# Designing a minibinder for a glutathione S-transferase domain

The target is a glutathione S-transferase C-terminal domain-containing protein from Gammaproteobacteria. Its site spans several helices and adjoining loops, mixing aromatic and aliphatic side chains with polar and charged ones.

Target sequence: DQRPAAKTRTGEFWSDRVPKFLGYFERLIGASGGPYLNGRRLCYADLSLFQIVEGLRSAFPNSMKRFERKVPRVIELRDRIAARPNIKAYLASDRRIPFNEDGIFR

Starting binder, with 91 residues and three helices: GVSLESLVNLFLDVYFLLLVLKRGKINDDDDDDDESEDEIEKKYFRERDEARRAFRAFISSISSSSSEDEIIERFLSELSFFLFFFLKILN

Modelled complex:
């Protein structure tokens, strides 16, 4: 039975779903042997996880700030990606532009 | 309050991660001669932009008939279910 009721609660999201989801990647980074999910080389999944952390911070700043202590390797990976030259330039341009007027966060 | 745009972007990025993982991008690439990391970054954002446009067209079709609060609640529920389902697929 995989059709949960439409009344899935916000509390379940932060008490159960996010911890399991990010915990999976926290363990995966811990086992990778390198700075990235796949080891020593950057891959698409690293960039996707970066965007998910940014999205959680944007959508749920307080809950995410509190939860980040549980996933230090995920945050370290996010910081590593954010410091990359192309990503840093991307983030600088996004912070100057009023993304909300386009209806899209990047 | 949480914004609809933040939830839509988050849902899309979770969905896009699923697509990346199902294509095997988290493991070693099939190619022997890997793209430069600069090319990987540019290609990722192009593909993400393409997926985002398709997803937003879908969202626009369903968002015009409901209040923003109703849509936010539905997305939060769908996102919560999707994260659960995501882990079942990966494991």
């Amino acid at each position: 039975d995989q059709r949960p009721a439409a009344k899935t609660r916000t509390g379940e999201f932060w008490s159960d779903r996010v911890p399991k989801f990010l915990g999976y990647f926290e363990r995966l980074i811990g086992a990778s042997g390198g700075p990235y999910l796949n080891g020593r080389r950057l891959c698409y999944a690293d960039l996707s996880l970066f965007q998910i952390v940014e999205g959680l911070r944007s959508a749920f700043p307080n809950s995410m700030k509190r939860f980040e202590r549980k996933v230090p390797r995920v945050i370290e990976l996010r910081d590593r990606i954010a410091a990359r030259p192309n990503i840093k330039a991307y983030l600088a341009s996004d912070r100057r532009i009023p993304f909300n007027e386009d209806g899209i966060f990047r | 309050g949480v914004s609809l745009e933040s939830l839509v972007n988050l849902f899309l990025d979770v969905y896009f991660l699923l697509l990346v993982l199902k294509r095997g991008k988290i493991n070693d690439d099939d190619d022997d001669d890997d793209e430069s990391e600069d090319e990987i970054e540019k290609k990722y954002f192009r593909e993400r932009d393409e997926a985002r446009r398709a997803f937003r067209a879908f969202i626009s079709s369903i968002s015009s008939s409901s209040s923003e609060d109703e849509i936010i609640e539905r997305f939060l529920s769908e996102l919560s279910f999707f994260l659960f389902f995501f882990l079942k697929i990966l494991n």

All structures and binding effects here are computed, not measured. Mutations always refer to the binder, and each mutant is built from and compared with the best design so far.

## 1. L10F, R52Q

Problem: What do L10F in helix 1 and R52Q in helix 2 do?

Solution: Predicted affinity is about the same, so neither is kept. Phenylalanine retains leucine's packing against target I52, G55 and L56 and adds F13, suggesting room for a ring. Glutamine gives up only glancing contacts with target I104 and R106.

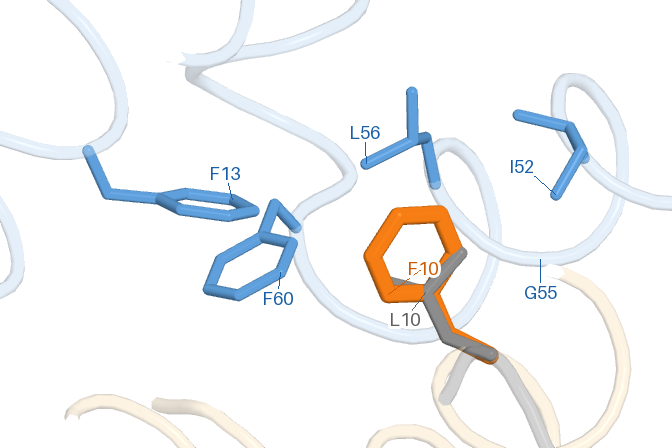
L10F beside target F13, I52, G55, L56 and F60, with the old side chain gray, the new one orange and target residues blue. In every panel, a dashed line is a polar contact in that particular model; the text goes by what most predictions agree on, which may be fewer bonds.

## 2. D13E, V20Q, I40K, E47K

Problem: How does the binder fare with D13E and V20Q in helix 1, plus I40K and E47K in helix 2?

Solution: Predicted affinity is lower. Binder K40 hydrogen-bonds to the target's L42 backbone but sits near R41, where like charges may repel. Binder Q20 loses target A45, and K47 loses target Y44. New contacts, from binder E13 to target I52 and binder D33 to target R41, apparently cannot compensate.

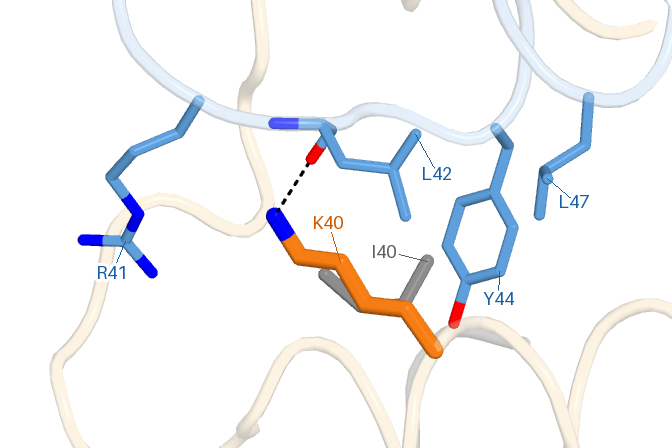
I40K with target R41, L42, Y44 and L47.

## 3. D38H, K43F, L76Y, S80R

Problem: What follows from D38H and K43F in helix 2 with L76Y and S80R in helix 3?

Solution: These are expected to hurt greatly, and the binder cannot be placed reliably. Binder D38 had hydrogen-bonded to target N86, and the S80 backbone to target R17. Binder K43 lay against target Y44, and L76 against T10 and F60. Any of these contacts might be disrupted.

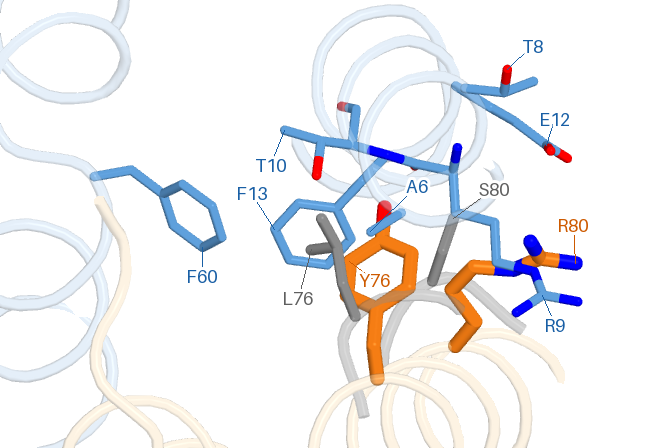
L76Y and S80R near target A6, R9, T10, E12, F13 and F60.

## 4. E41K, N91Q

Problem: What happens with E41K in helix 2 and N91Q at the C-terminus?

Solution: Predicted affinity is far lower, with no dependable binding geometry. Binder E41 had formed a salt bridge with target R84 and a hydrogen bond with N86. Since binder N91 had no lasting contact, the charge reversal is the likelier cause.

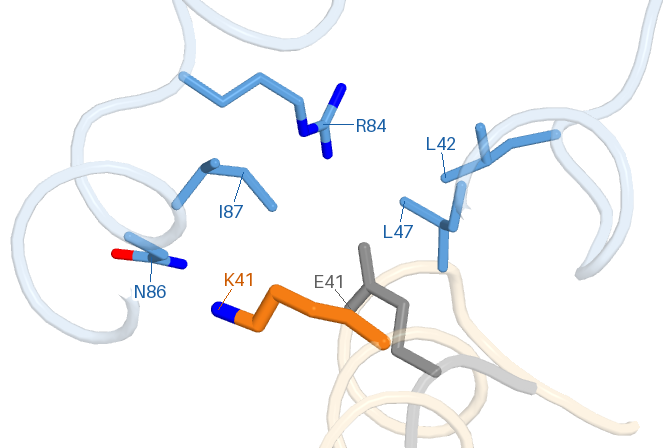
E41K with target L42, L47, R84, N86 and I87.

## 5. Y44V, F45T

Problem: How do the neighboring helix 2 mutations Y44V and F45T affect binding?

Solution: They are expected to hurt badly, leaving the complex uncertain. Binder Y44 had rested against the target's own Y44, L47, S48 and Q51, and binder F45 against target I87 and Y90. Short, branched side chains probably cannot cover the same surface.

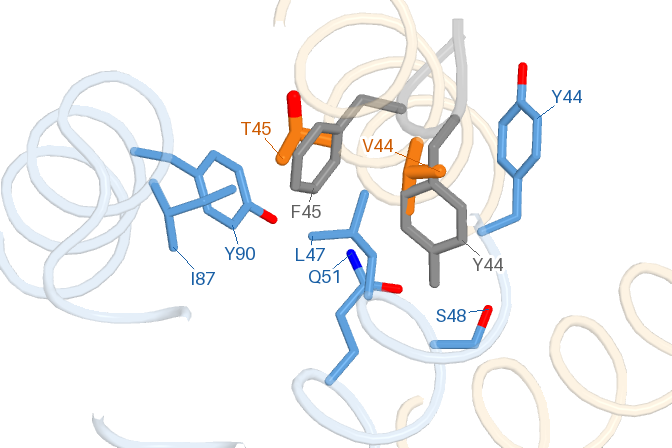
Y44V and F45T with target Y44, L47, S48, Q51, I87 and Y90.

## 6. L17A, D38E, Y44T, F85A

Problem: What comes of combining L17A, D38E, Y44T and F85A across all three helices?

Solution: Predicted affinity drops sharply, and no convincing placement emerges. Binder L17 had nestled among target F25, A45, S48 and I52, where alanine would likely leave a gap. The mutant also removes the binder's Y44 ring and lengthens the partner of target N86, so the cause is unresolved. Binder F85 had no regular contact.

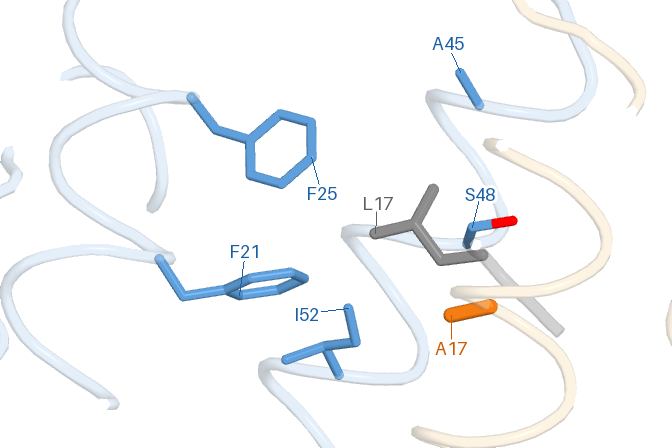
L17A with target F21, F25, A45, S48 and I52.

## 7. V2W, D13L, V14F, Y44S

Problem: How do V2W near the N-terminus, D13L and V14F in helix 1, and Y44S in helix 2 fare?

Solution: Predicted affinity is much lower, and the binder's position is unclear. Binder V2 had touched target A59 and F60, D13 target Q51, and V14 target F21 and I52. Larger rings might crowd the valine sites, while serine probably leaves the tyrosine's space unfilled.

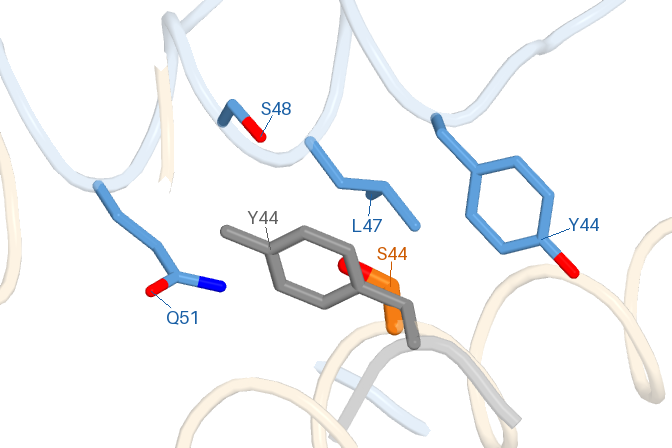
Y44S with target Y44, L47, S48 and Q51.

## 8. E5D, L83Y

Problem: What is the effect of E5D in helix 1 with L83Y in helix 3?

Solution: The pair is expected to hurt. Binder L83 had packed against target F13, R17 and F21, but tyrosine holds none of these, perhaps fitting poorly. Binder D5 trades target G103 for a faint touch on N100. The binder shifts, bringing L17 to target F21 while F84 leaves target R17 and L87 leaves target K20.

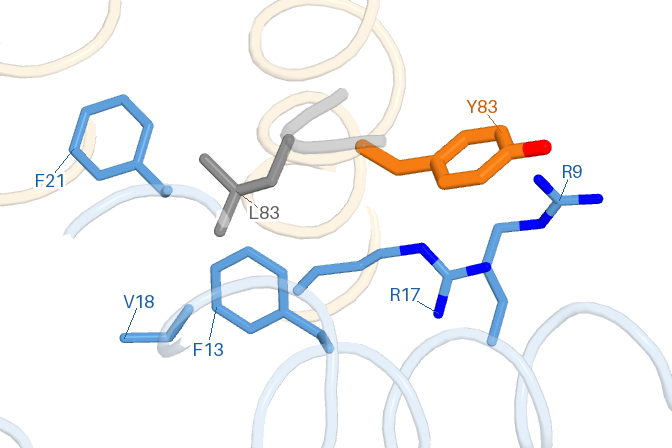
L83Y with target R9, F13, R17, V18 and F21.

## 9. S6I, I40L, D49W

Problem: What do S6I in helix 1 and I40L and D49W in helix 2 bring?

Solution: Predicted affinity is higher, and this becomes the best design so far. Binder L40 extends isoleucine's contact with target Y44 to L42 and C43, and binder Y44 gains a hydrogen bond to the target's S48 backbone. Binder I6 swaps a hydrogen bond to target S58 for packing, while W49 stays off the target. Better nonpolar fit may explain the gain, though no mutation is isolated.

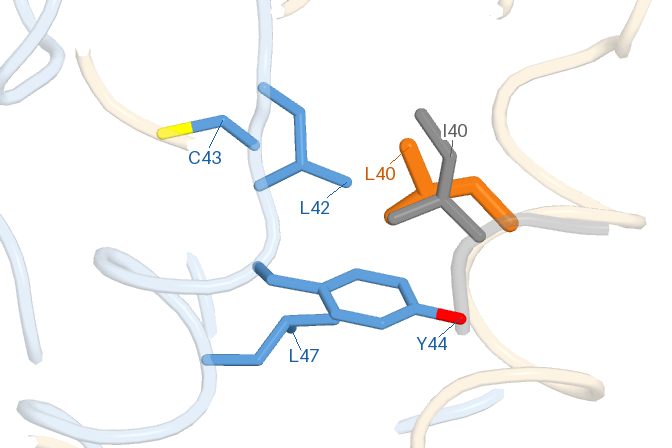
I40L with target L42, C43, Y44 and L47.

## 10. I6A, F86T

Problem: What happens on shrinking side chains in helices 1 and 3 with I6A and F86T?

Solution: The change is expected to help, and both carry forward. Binder A6 still meets target S58 and A59, so bulk seems unnecessary there. Binder T86 keeps target F21 but loses F25. Nearby contacts rearrange, with binder N9 reaching target F105, without clearly explaining the gain.

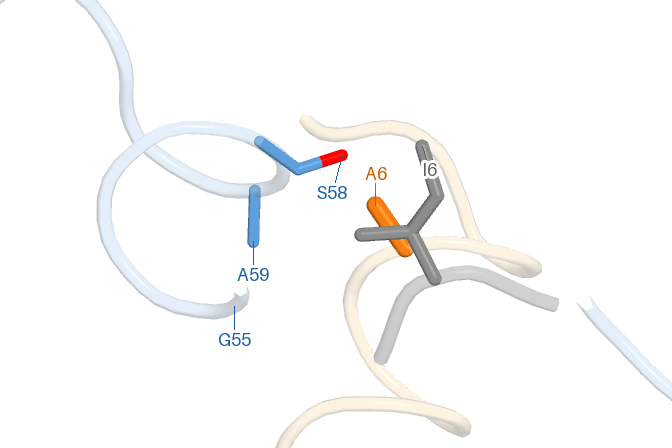
I6A with target G55, S58 and A59.

## 11. S3N, F55L, F82I, F84Y

Problem: How does the design respond to S3N near the N-terminus, F55L in helix 2, and F82I and F84Y in helix 3?

Solution: Predicted affinity rises, making this the best design so far. Binder Y84 lies against target R17 as phenylalanine did, an arrangement that suits aromatic rings. Binder N3 only grazes target A59, and positions 55 and 82 remain off the interface. The contacts offer no clear reason for the improvement.

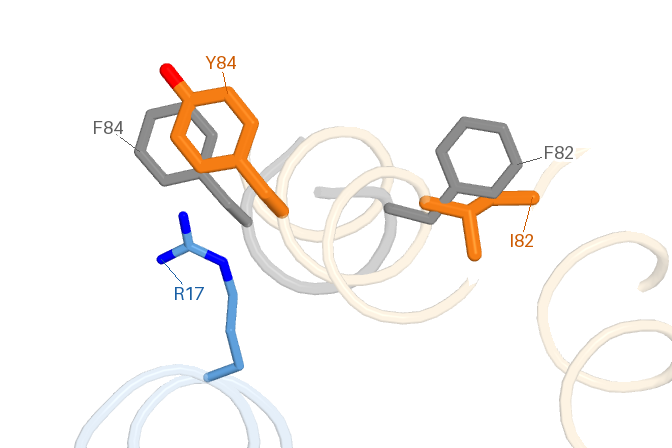
F84Y and F82I, shown with target R17.

## 12. W49Y, E70T, S80M, L87V

Problem: What results from W49Y in helix 2 with E70T, S80M and L87V in helix 3?

Solution: Predicted affinity is lower. Binder M80 adds packing against target R9, E12, F13 and R17, and positions 49 and 70 stay clear of the target. However, binder V87 keeps only target F21, losing K20 and Y24, which may outweigh the additions.

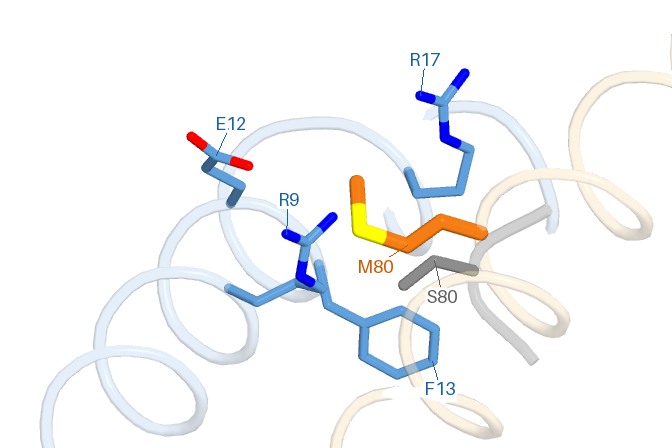
S80M with target R9, E12, F13 and R17.

## 13. L76G, L87K

Problem: How do L76G and L87K, both in helix 3, affect binding?

Solution: They are expected to hurt severely. Binder G76 loses target F60 and only brushes R9, and glycine may also loosen the helix. Binder K87 retains target Y24 but loses K20 and F21, suggesting that charge suits this spot poorly. The backbone hydrogen bond from binder S80 to target R17 also disappears.

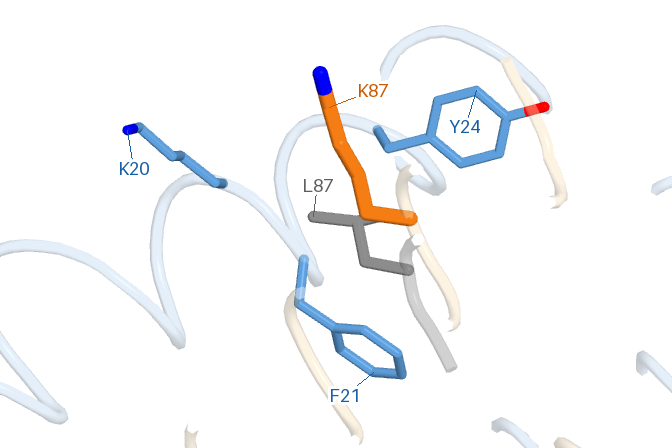
L87K with target K20, F21 and Y24.

## 14. L7Q, D38P, Y44T, L76V

Problem: What do L7Q in helix 1, D38P and Y44T in helix 2, and L76V in helix 3 do together?

Solution: Predicted affinity falls steeply, with no trustworthy arrangement. Binder L7 and L76 had both packed against target F60, and binder Y44 had hydrogen-bonded to target S48. The replacements probably weaken both patches, and proline cannot reproduce aspartate's bond to target N86.

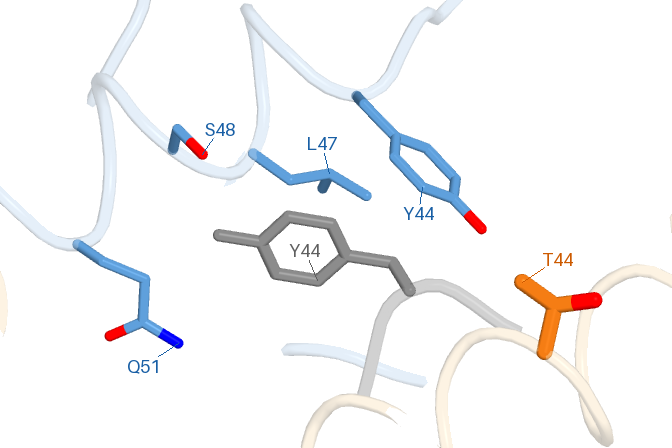
Y44T laid onto the earlier design's pose, with target Y44, L47, S48 and Q51.

## 15. L10A, Y44F, L76G

Problem: What follows from one mutation in each helix, L10A, Y44F and L76G?

Solution: A large loss is expected, and the modelled complex is unreliable. Phenylalanine keeps the ring but lacks the hydroxyl that likely bonds to target S48. The other mutations remove leucines that met target I52, G55 and L56, and R9 and F60, so the hydroxyl cannot be singled out.

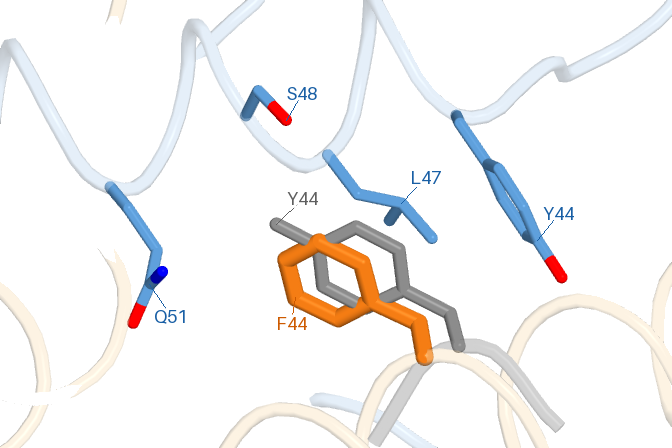
Y44F with target Y44, L47, S48 and Q51.

## 16. Y44F, L83K

Problem: How does Y44F in helix 2 fare alongside L83K in helix 3?

Solution: Predicted affinity is far lower, and no clear binding mode remains. Besides removing the hydroxyl, this mutant puts a charge where binder L83 met target F13 and F21. Either change could be responsible.

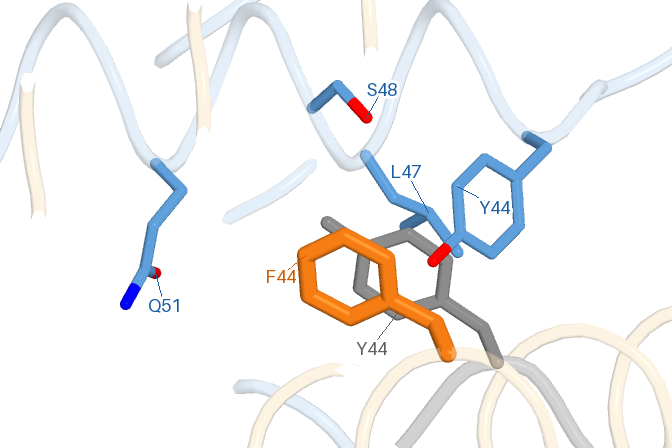
Y44F beside target Y44, L47, S48 and Q51.

## What this target wants

Mutant 11 is the best overall, with a confidently modelled interface and far higher predicted affinity than the start. It carries S3N, S6A, I40L, D49W, F55L, F82I, F84Y and F86T.

Final sequence: GVNLEALVNLFLDVYFLLLVLKRGKINDDDDDDDESEDELEKKYFRERWEARRALRAFISSISSSSSEDEIIERFLSELSFILYFTLKILN

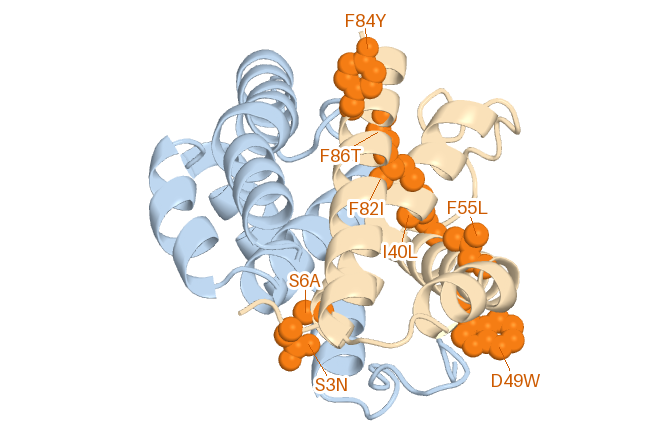
The final complex, with the target pale blue, the binder pale orange and side chains that differ from the start as orange spheres.

Because mutations came in groups, preferences at single positions are inferences. The predictions favor a nonpolar face on helix 1, with binder L17 among target F21, F25 and I52, and leucine or phenylalanine at position 10. Alanine suffices at position 6. On helix 3, they favor leucines at 76 against target R9 and F60, at 83 against F13 and F21, and at 87 against K20, F21 and Y24.

On helix 2, they favor leucine at 40, tyrosine at 44 to pack against and hydrogen-bond with target S48, and a ring at 45 against target I87 and Y90. Binder E37, D38 and E41 supply acidic partners for target R84 and N86.

The predictions argue against replacing binder Y44 or D38, shrinking the leucines at 17, 76 and 87, putting tyrosine at 76 or 83, and placing lysine at 40, 41, 83 or 87.